# Fitting an antibody Fv to a DUF3862 protein

A leucine on a loop of the target, a DUF3862 domain-containing protein from Betaproteobacteria, nestles between the antibody's heavy and light chains. Beside it, the target's strands offer a mix of hydrophobic and polar side chains.

Target: MSFRSAVLACSALWLAACGSPLSMENYNKLKVGQSFDEVKQVIGEPARCDETLGVRSCQWGDEQRGISVNFVGGQVLLLSAKNLK

Starting design: VH: QVQLQQSGPRLVRPSQTLSLTCAISGDSLSNGVEIVSWIRQSPSRGLEWLGRTIYSSMVFNDYAVSVKSRITVNPDTSRNQFTLQLNSVTPEDTALYYCARERVIFTRLSPGNLAYWGQGTLVTVSS VL: QSALTQPASVSGSPGQSITISCTGTSSSDIEDDYVNWYQQHPDKAPKVLLYEGSKRPSGVSSRFSGSKSGNTASLTISGLQAEDQADYHCSSAVGPKQLVFGGGTKLTVL

All structures and binding outcomes here are computed predictions, not laboratory measurements. Numbering is sequential along each chain, with antibody residues marked heavy or light; that leucine is target L53. Each design makes one swap in the current lead, the best design so far.

## Design 1

Problem: What does light Y34F, in CDR-L1, do to the starting design?

Solution: Predicted binding is about the same, so the start remains the current lead. Either ring rests against target T52, suggesting that the hydroxyl adds little in this setting.

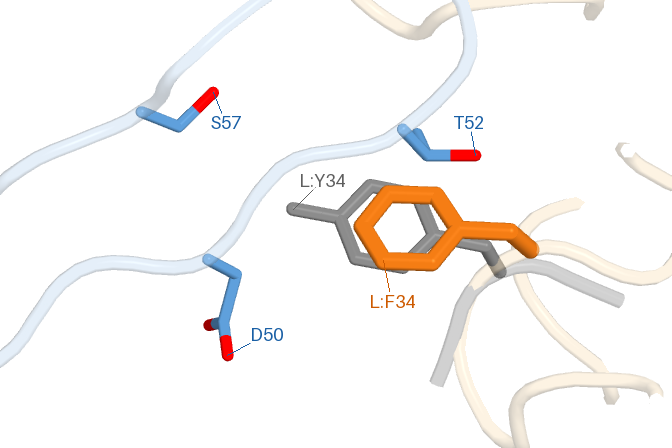
Light Y34F with target D50, T52 and S57; the old side chain is gray, the new one orange and the target's residues blue. Each close-up shows one of several predicted models, with close polar atoms joined by dashes; the text counts only contacts that most of the models share.

## Design 2

Problem: How does light E31L, in CDR-L1, fare?

Solution: It comes out far ahead in the prediction and becomes the current lead. Neither side chain holds a steady contact with the target, but light Y34 gains a hydrogen bond to target D50. Removing a negative charge near acidic target D50 and E51 may ease repulsion, or the loop may settle differently.

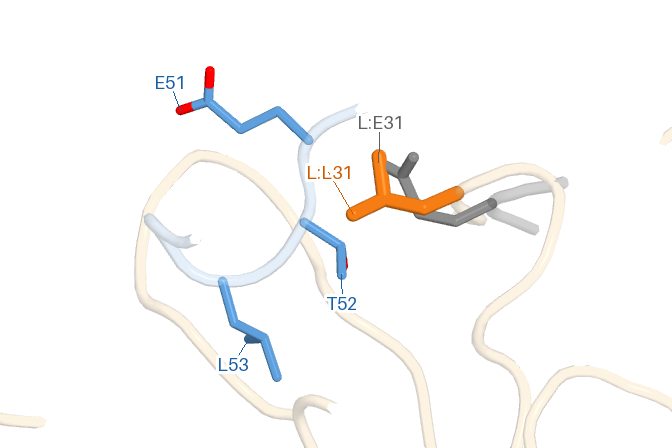
Light E31L with target E51, T52 and L53.

## Design 3

Problem: What follows from light L99S in CDR-L3?

Solution: Predicted affinity decreases sharply, and leucine stays. Light L99 lies against target L53, and small, polar serine probably cannot replace that hydrophobic contact. The variant cannot be placed reliably, so its own contacts are unknown.

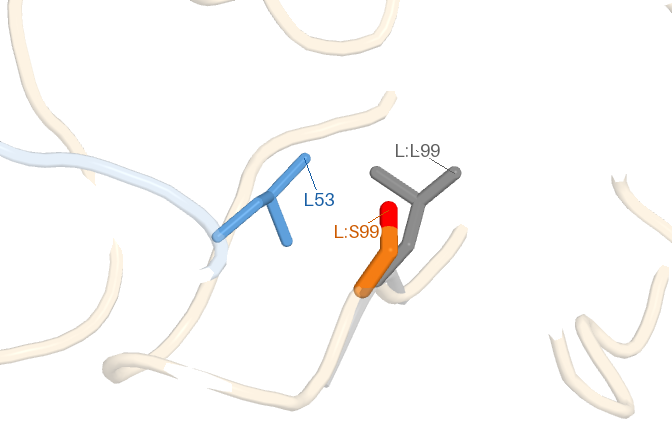
Light L99S, laid onto the current lead's pose, with target L53.

## Design 4

Problem: Heavy G112A adds a methyl group to CDR-H3. What happens?

Solution: The swap is predicted to impair binding and is dropped. Both residues only graze target L53, but neighboring heavy P111 loses its packing against that leucine. Glycine may permit a loop shape that alanine disturbs.

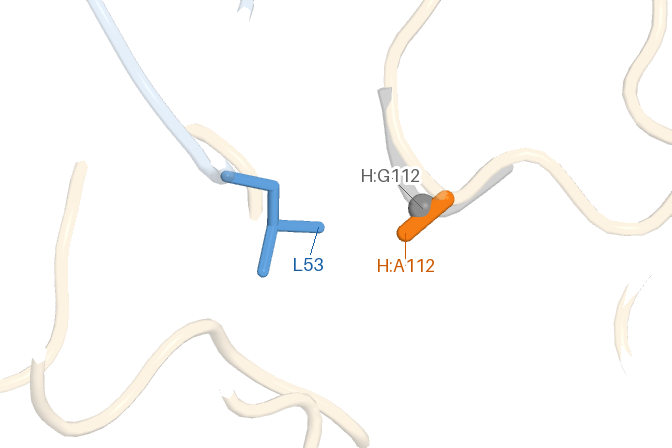
Heavy G112A with target L53.

## Design 5

Problem: How does heavy R52Q, in CDR-H2, compare with the current lead?

Solution: It is a poorer predicted binder, so arginine remains. Glutamine keeps the hydrogen bond to the backbone of target L53 but loses arginine's packing against that residue. The longer side chain seems to matter for its surface too.

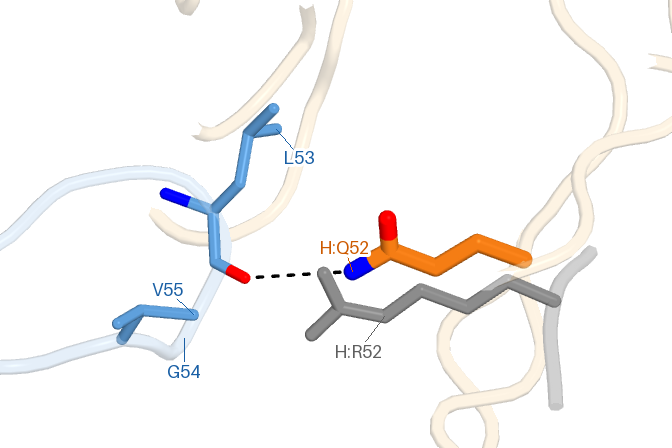
Heavy R52Q with target L53, G54 and V55.

## Design 6

Problem: What is the effect of heavy T107G in CDR-H3?

Solution: Predicted affinity increases, and the swap joins the current lead. Threonine hydrogen-bonds to target S80, and glycine does so through its backbone. Shedding a branched side chain may let the loop lie more comfortably along the target strand.

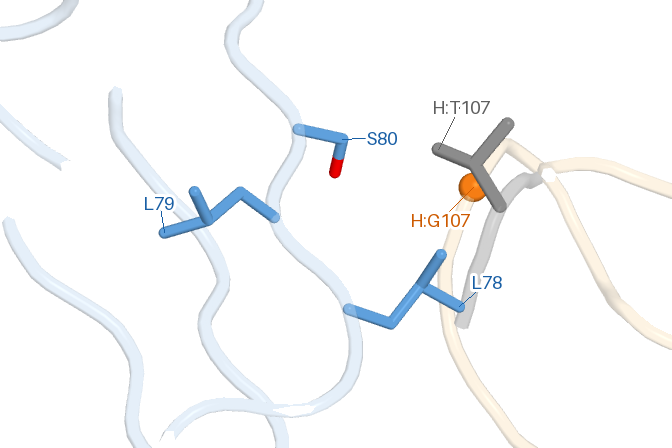
Heavy T107G with target L78, L79 and S80.

## Design 7

Problem: Heavy R108K trades one positive residue for another in CDR-H3. With what result?

Solution: The prediction hardly moves, and arginine is retained. Arginine brushes target N70 and L78, whereas lysine settles against target S68. Either long, charged side chain appears to suit the position.

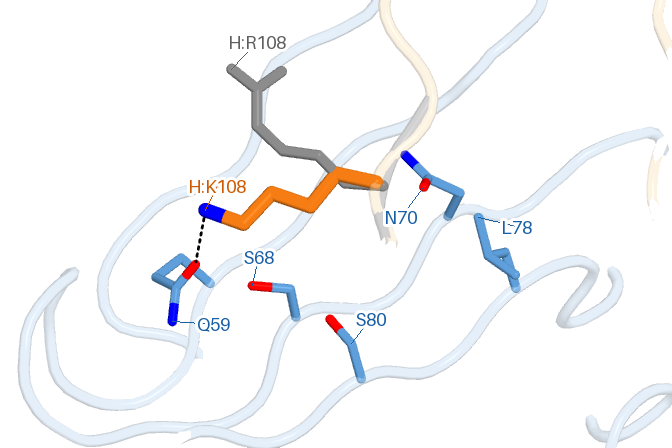
Heavy R108K with target Q59, S68, N70, L78 and S80.

## Design 8

Problem: What does light D32I do in CDR-L1?

Solution: It underperforms in silico and is set aside. Aspartate hydrogen-bonds to target T52, while isoleucine finds no lasting contact. Light L31 now leans on target T52, apparently without making up for the lost polar bond.

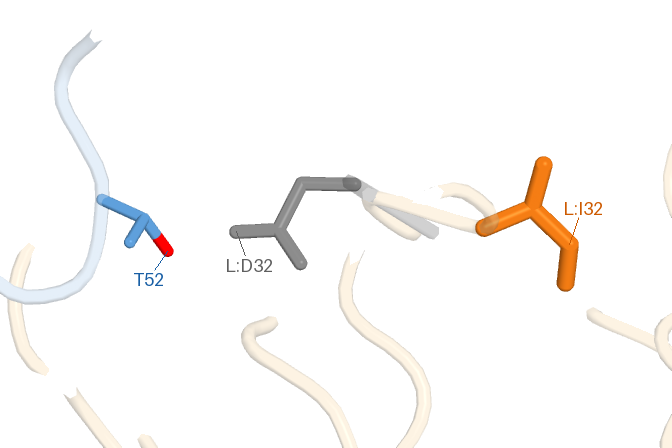
Light D32I with target T52.

## Design 9

Problem: How does heavy F106D, in CDR-H3, fare?

Solution: This swap is predicted to improve binding and is carried into the current lead. Phenylalanine only skims target S80, whereas aspartate makes a backbone hydrogen bond to it. A negative charge may also suit nearby target K82, although no salt bridge is modelled.

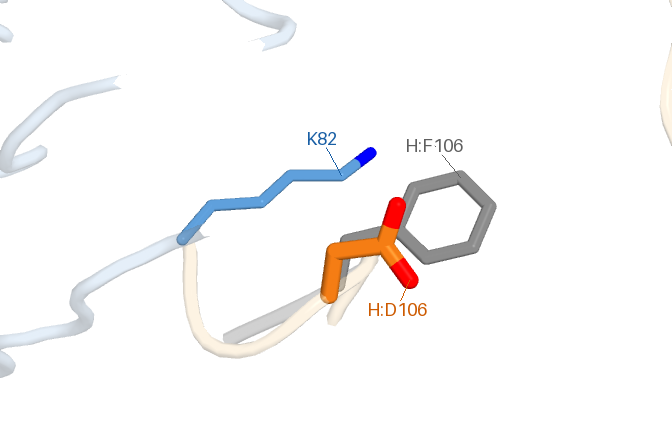
Heavy F106D with target K82.

## Design 10

Problem: What happens with heavy G112L in CDR-H3?

Solution: It falls far behind in the prediction, so glycine stays. Leucine presses on target L53, which glycine only grazed, and heavy N31 gains contact with target L78. Yet heavy P111 loses its packing on target L53, as it did with alanine. A side chain here probably crowds the loop, more severely as it grows.

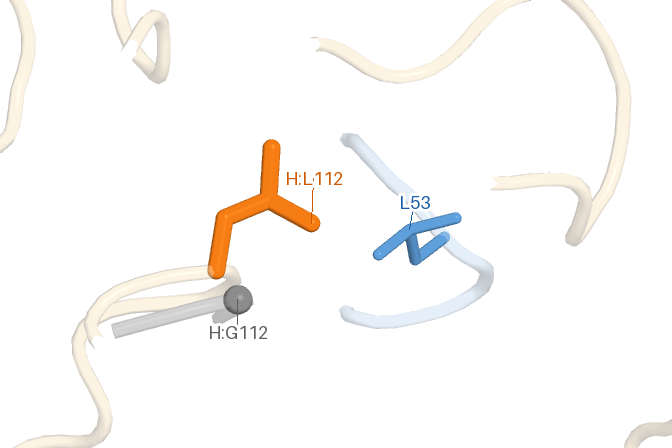
Heavy G112L with target L53.

## Design 11

Problem: What is the effect of light G53V in CDR-L2?

Solution: Predicted affinity is essentially unchanged, and the current lead stands. Neither residue steadily engages the target, which may explain why the added bulk is tolerated.

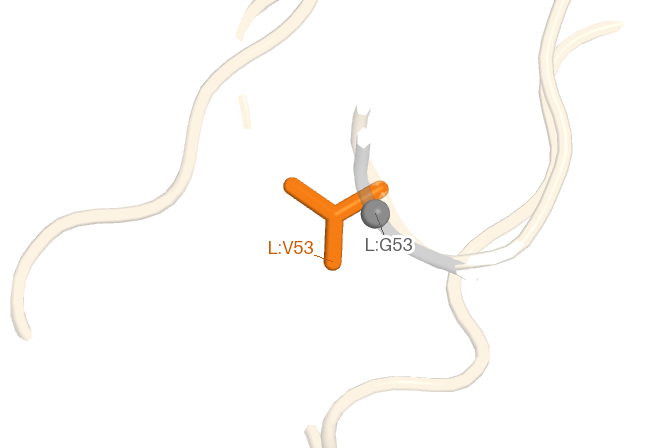
Light G53V, with no target residue close enough to draw.

## Design 12

Problem: Heavy I54V shortens a CDR-H2 side chain by one carbon. What follows?

Solution: Predicted affinity decreases, and isoleucine is kept. Isoleucine sits against target V72; valine gives up that contact and merely brushes target L77. The extra carbon seems necessary to reach across this hydrophobic patch.

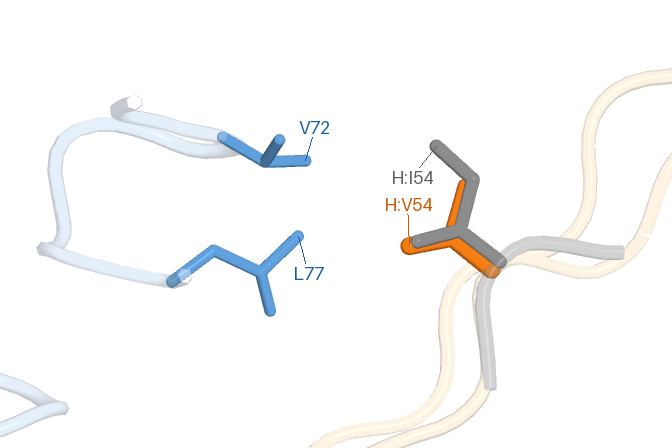
Heavy I54V with target V72 and L77.

## Design 13

Problem: How does light P96N, in CDR-L3, compare?

Solution: It comes out about level in the prediction and is not adopted. Neither residue makes a persistent target contact, and proline's rigidity appears dispensable here.

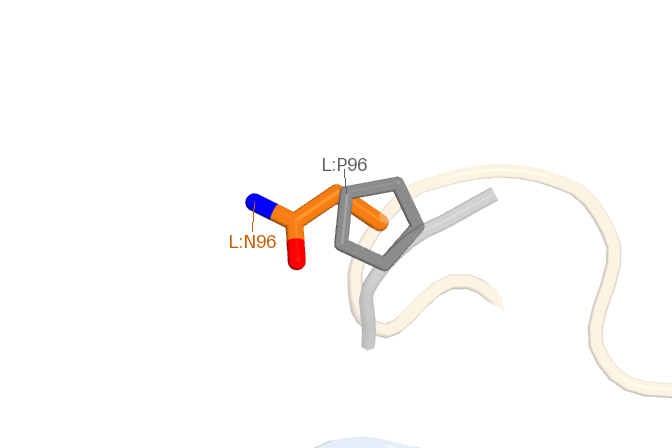
Light P96N, with no target residue near enough to show.

## Design 14

Problem: Heavy S57Y puts an aromatic ring in CDR-H2. What is the result?

Solution: The design performs about equally in silico, so serine stays. Where serine just grazes target V32, tyrosine covers target V32, G33 and L77 and hydrogen-bonds to target Q75. Heavy S56 also gains packing on target L77. However, heavy M58 loses its contact with target Q75, and heavy F60 with target G73, so gains and losses may cancel.

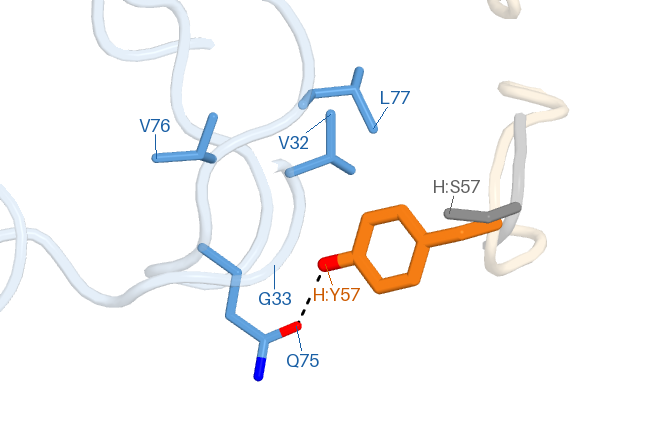
Heavy S57Y with target V32, G33, Q75, V76 and L77.

## Design 15

Problem: What does light K97L do in CDR-L3?

Solution: It gives a far poorer predicted binder and is discarded. Lysine lies against target G54, while the variant has no dependable pose whose contacts could explain the drop. Branched leucine may fit badly, or the lost charge may matter.

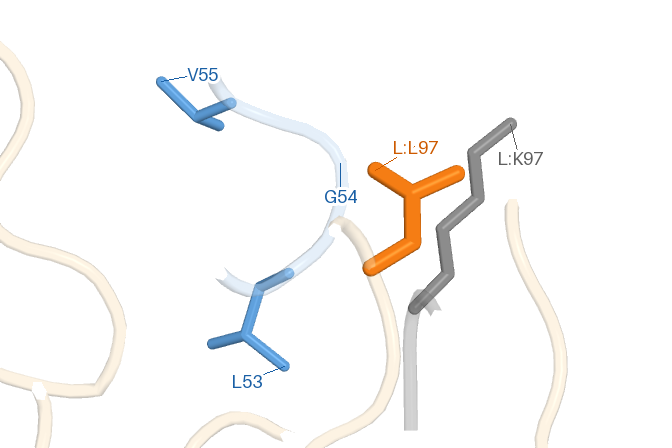
Light K97L, laid onto the current lead's pose, with target L53, G54 and V55.

## Design 16

Problem: How does heavy S57D, in CDR-H2, fare?

Solution: Predicted binding holds roughly steady, leaving the current lead in place. Serine's faint touch on target V32 gives way to no stable contact. With serine, tyrosine and aspartate all comparable, the position looks permissive.

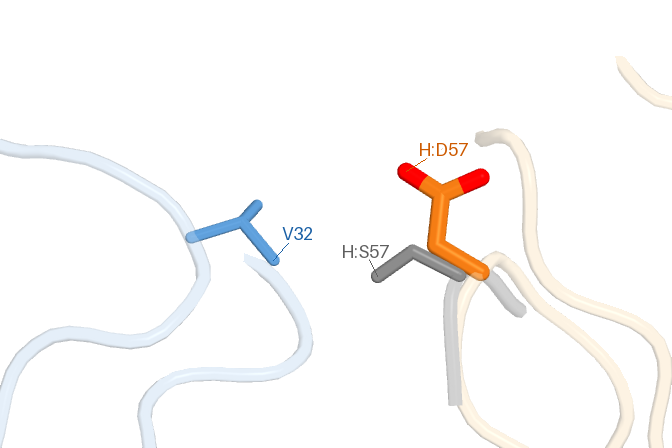
Heavy S57D with target V32.

## Design 17

Problem: What follows from heavy R108G in CDR-H3?

Solution: The design comes out behind in the prediction, so arginine stays. Arginine lightly touches target S68, N70, L78 and S80; glycine keeps all but the first, and heavy N31 gains packing on target L78. These small changes explain little. Since lysine is tolerated, length, charge or a less flexible backbone may matter.

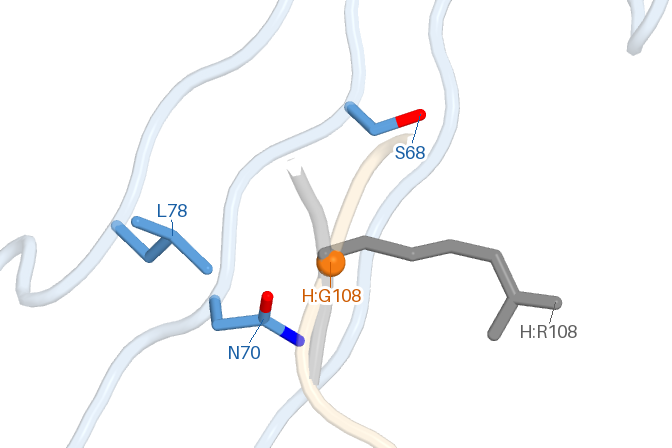
Heavy R108G with target S68, N70 and L78.

## Design 18

Problem: Heavy S56T adds a methyl group in CDR-H2. What happens?

Solution: The swap is predicted to impair binding and is not kept. Threonine rests on target L77, which serine scarcely reaches, but heavy M58 loses its packing on target Q75, and heavy F60 on target G73. Heavy S57Y incurs the same losses, perhaps with more new contact to compensate.

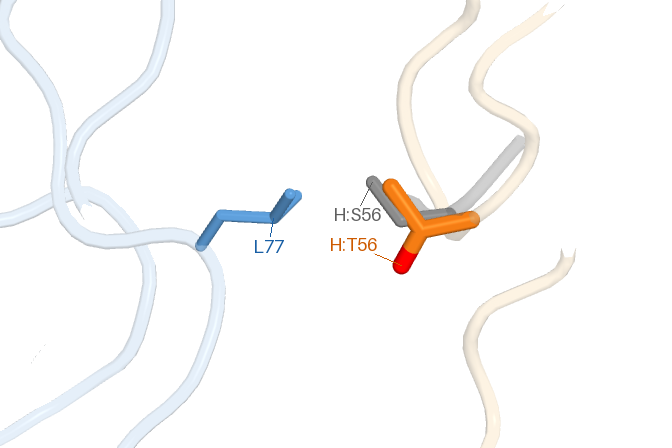
Heavy S56T with target L77.

## The best design and what the target wants

Design 9 is the best overall. It combines light E31L, heavy T107G and heavy F106D, and is a far better predicted binder than the start, with a confidently modelled interface.

Final design: VH: QVQLQQSGPRLVRPSQTLSLTCAISGDSLSNGVEIVSWIRQSPSRGLEWLGRTIYSSMVFNDYAVSVKSRITVNPDTSRNQFTLQLNSVTPEDTALYYCARERVIDGRLSPGNLAYWGQGTLVTVSS VL: QSALTQPASVSGSPGQSITISCTGTSSSDILDDYVNWYQQHPDKAPKVLLYEGSKRPSGVSSRFSGSKSGNTASLTISGLQAEDQADYHCSSAVGPKQLVFGGGTKLTVL

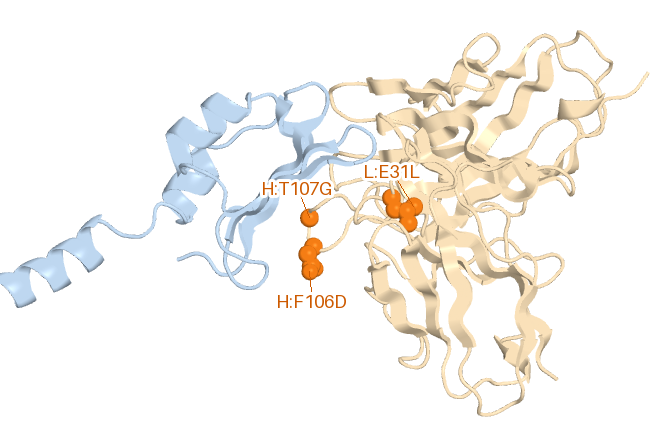
The whole final complex, with the target pale blue, the binder pale orange and side chains that differ from the start as orange spheres.

The predictions favor a snug enclosure for target L53, built from hydrophobic light L99, small light A93, heavy P111 and the long side chain of heavy R52, with glycine at heavy 112. Alongside it, they favor lysine at light 97 against target G54, a hydrogen-bonding aspartate at light 32 for target T52, and leucine over glutamate at light 31. Aromatic light Y34 meets target D50 and T52, and light K55 makes an untested salt bridge to target E63.

Along the strands, the predictions favor heavy D106 and G107, whose backbones bond to target S80, followed by a long, positive side chain at heavy 108. Hydrophobic heavy V33, I54, M58, F60 and L109 cover the patch around target V72, L77 and L78, though only heavy I54 was varied.

The swaps to avoid, by these predictions, add bulk at heavy 112 or 56, shorten heavy 52 or 54, strip the side chain from heavy 108, make light 99 small and polar, or make light 32 or 97 hydrophobic. A new contact is best judged together with what its neighbors lose.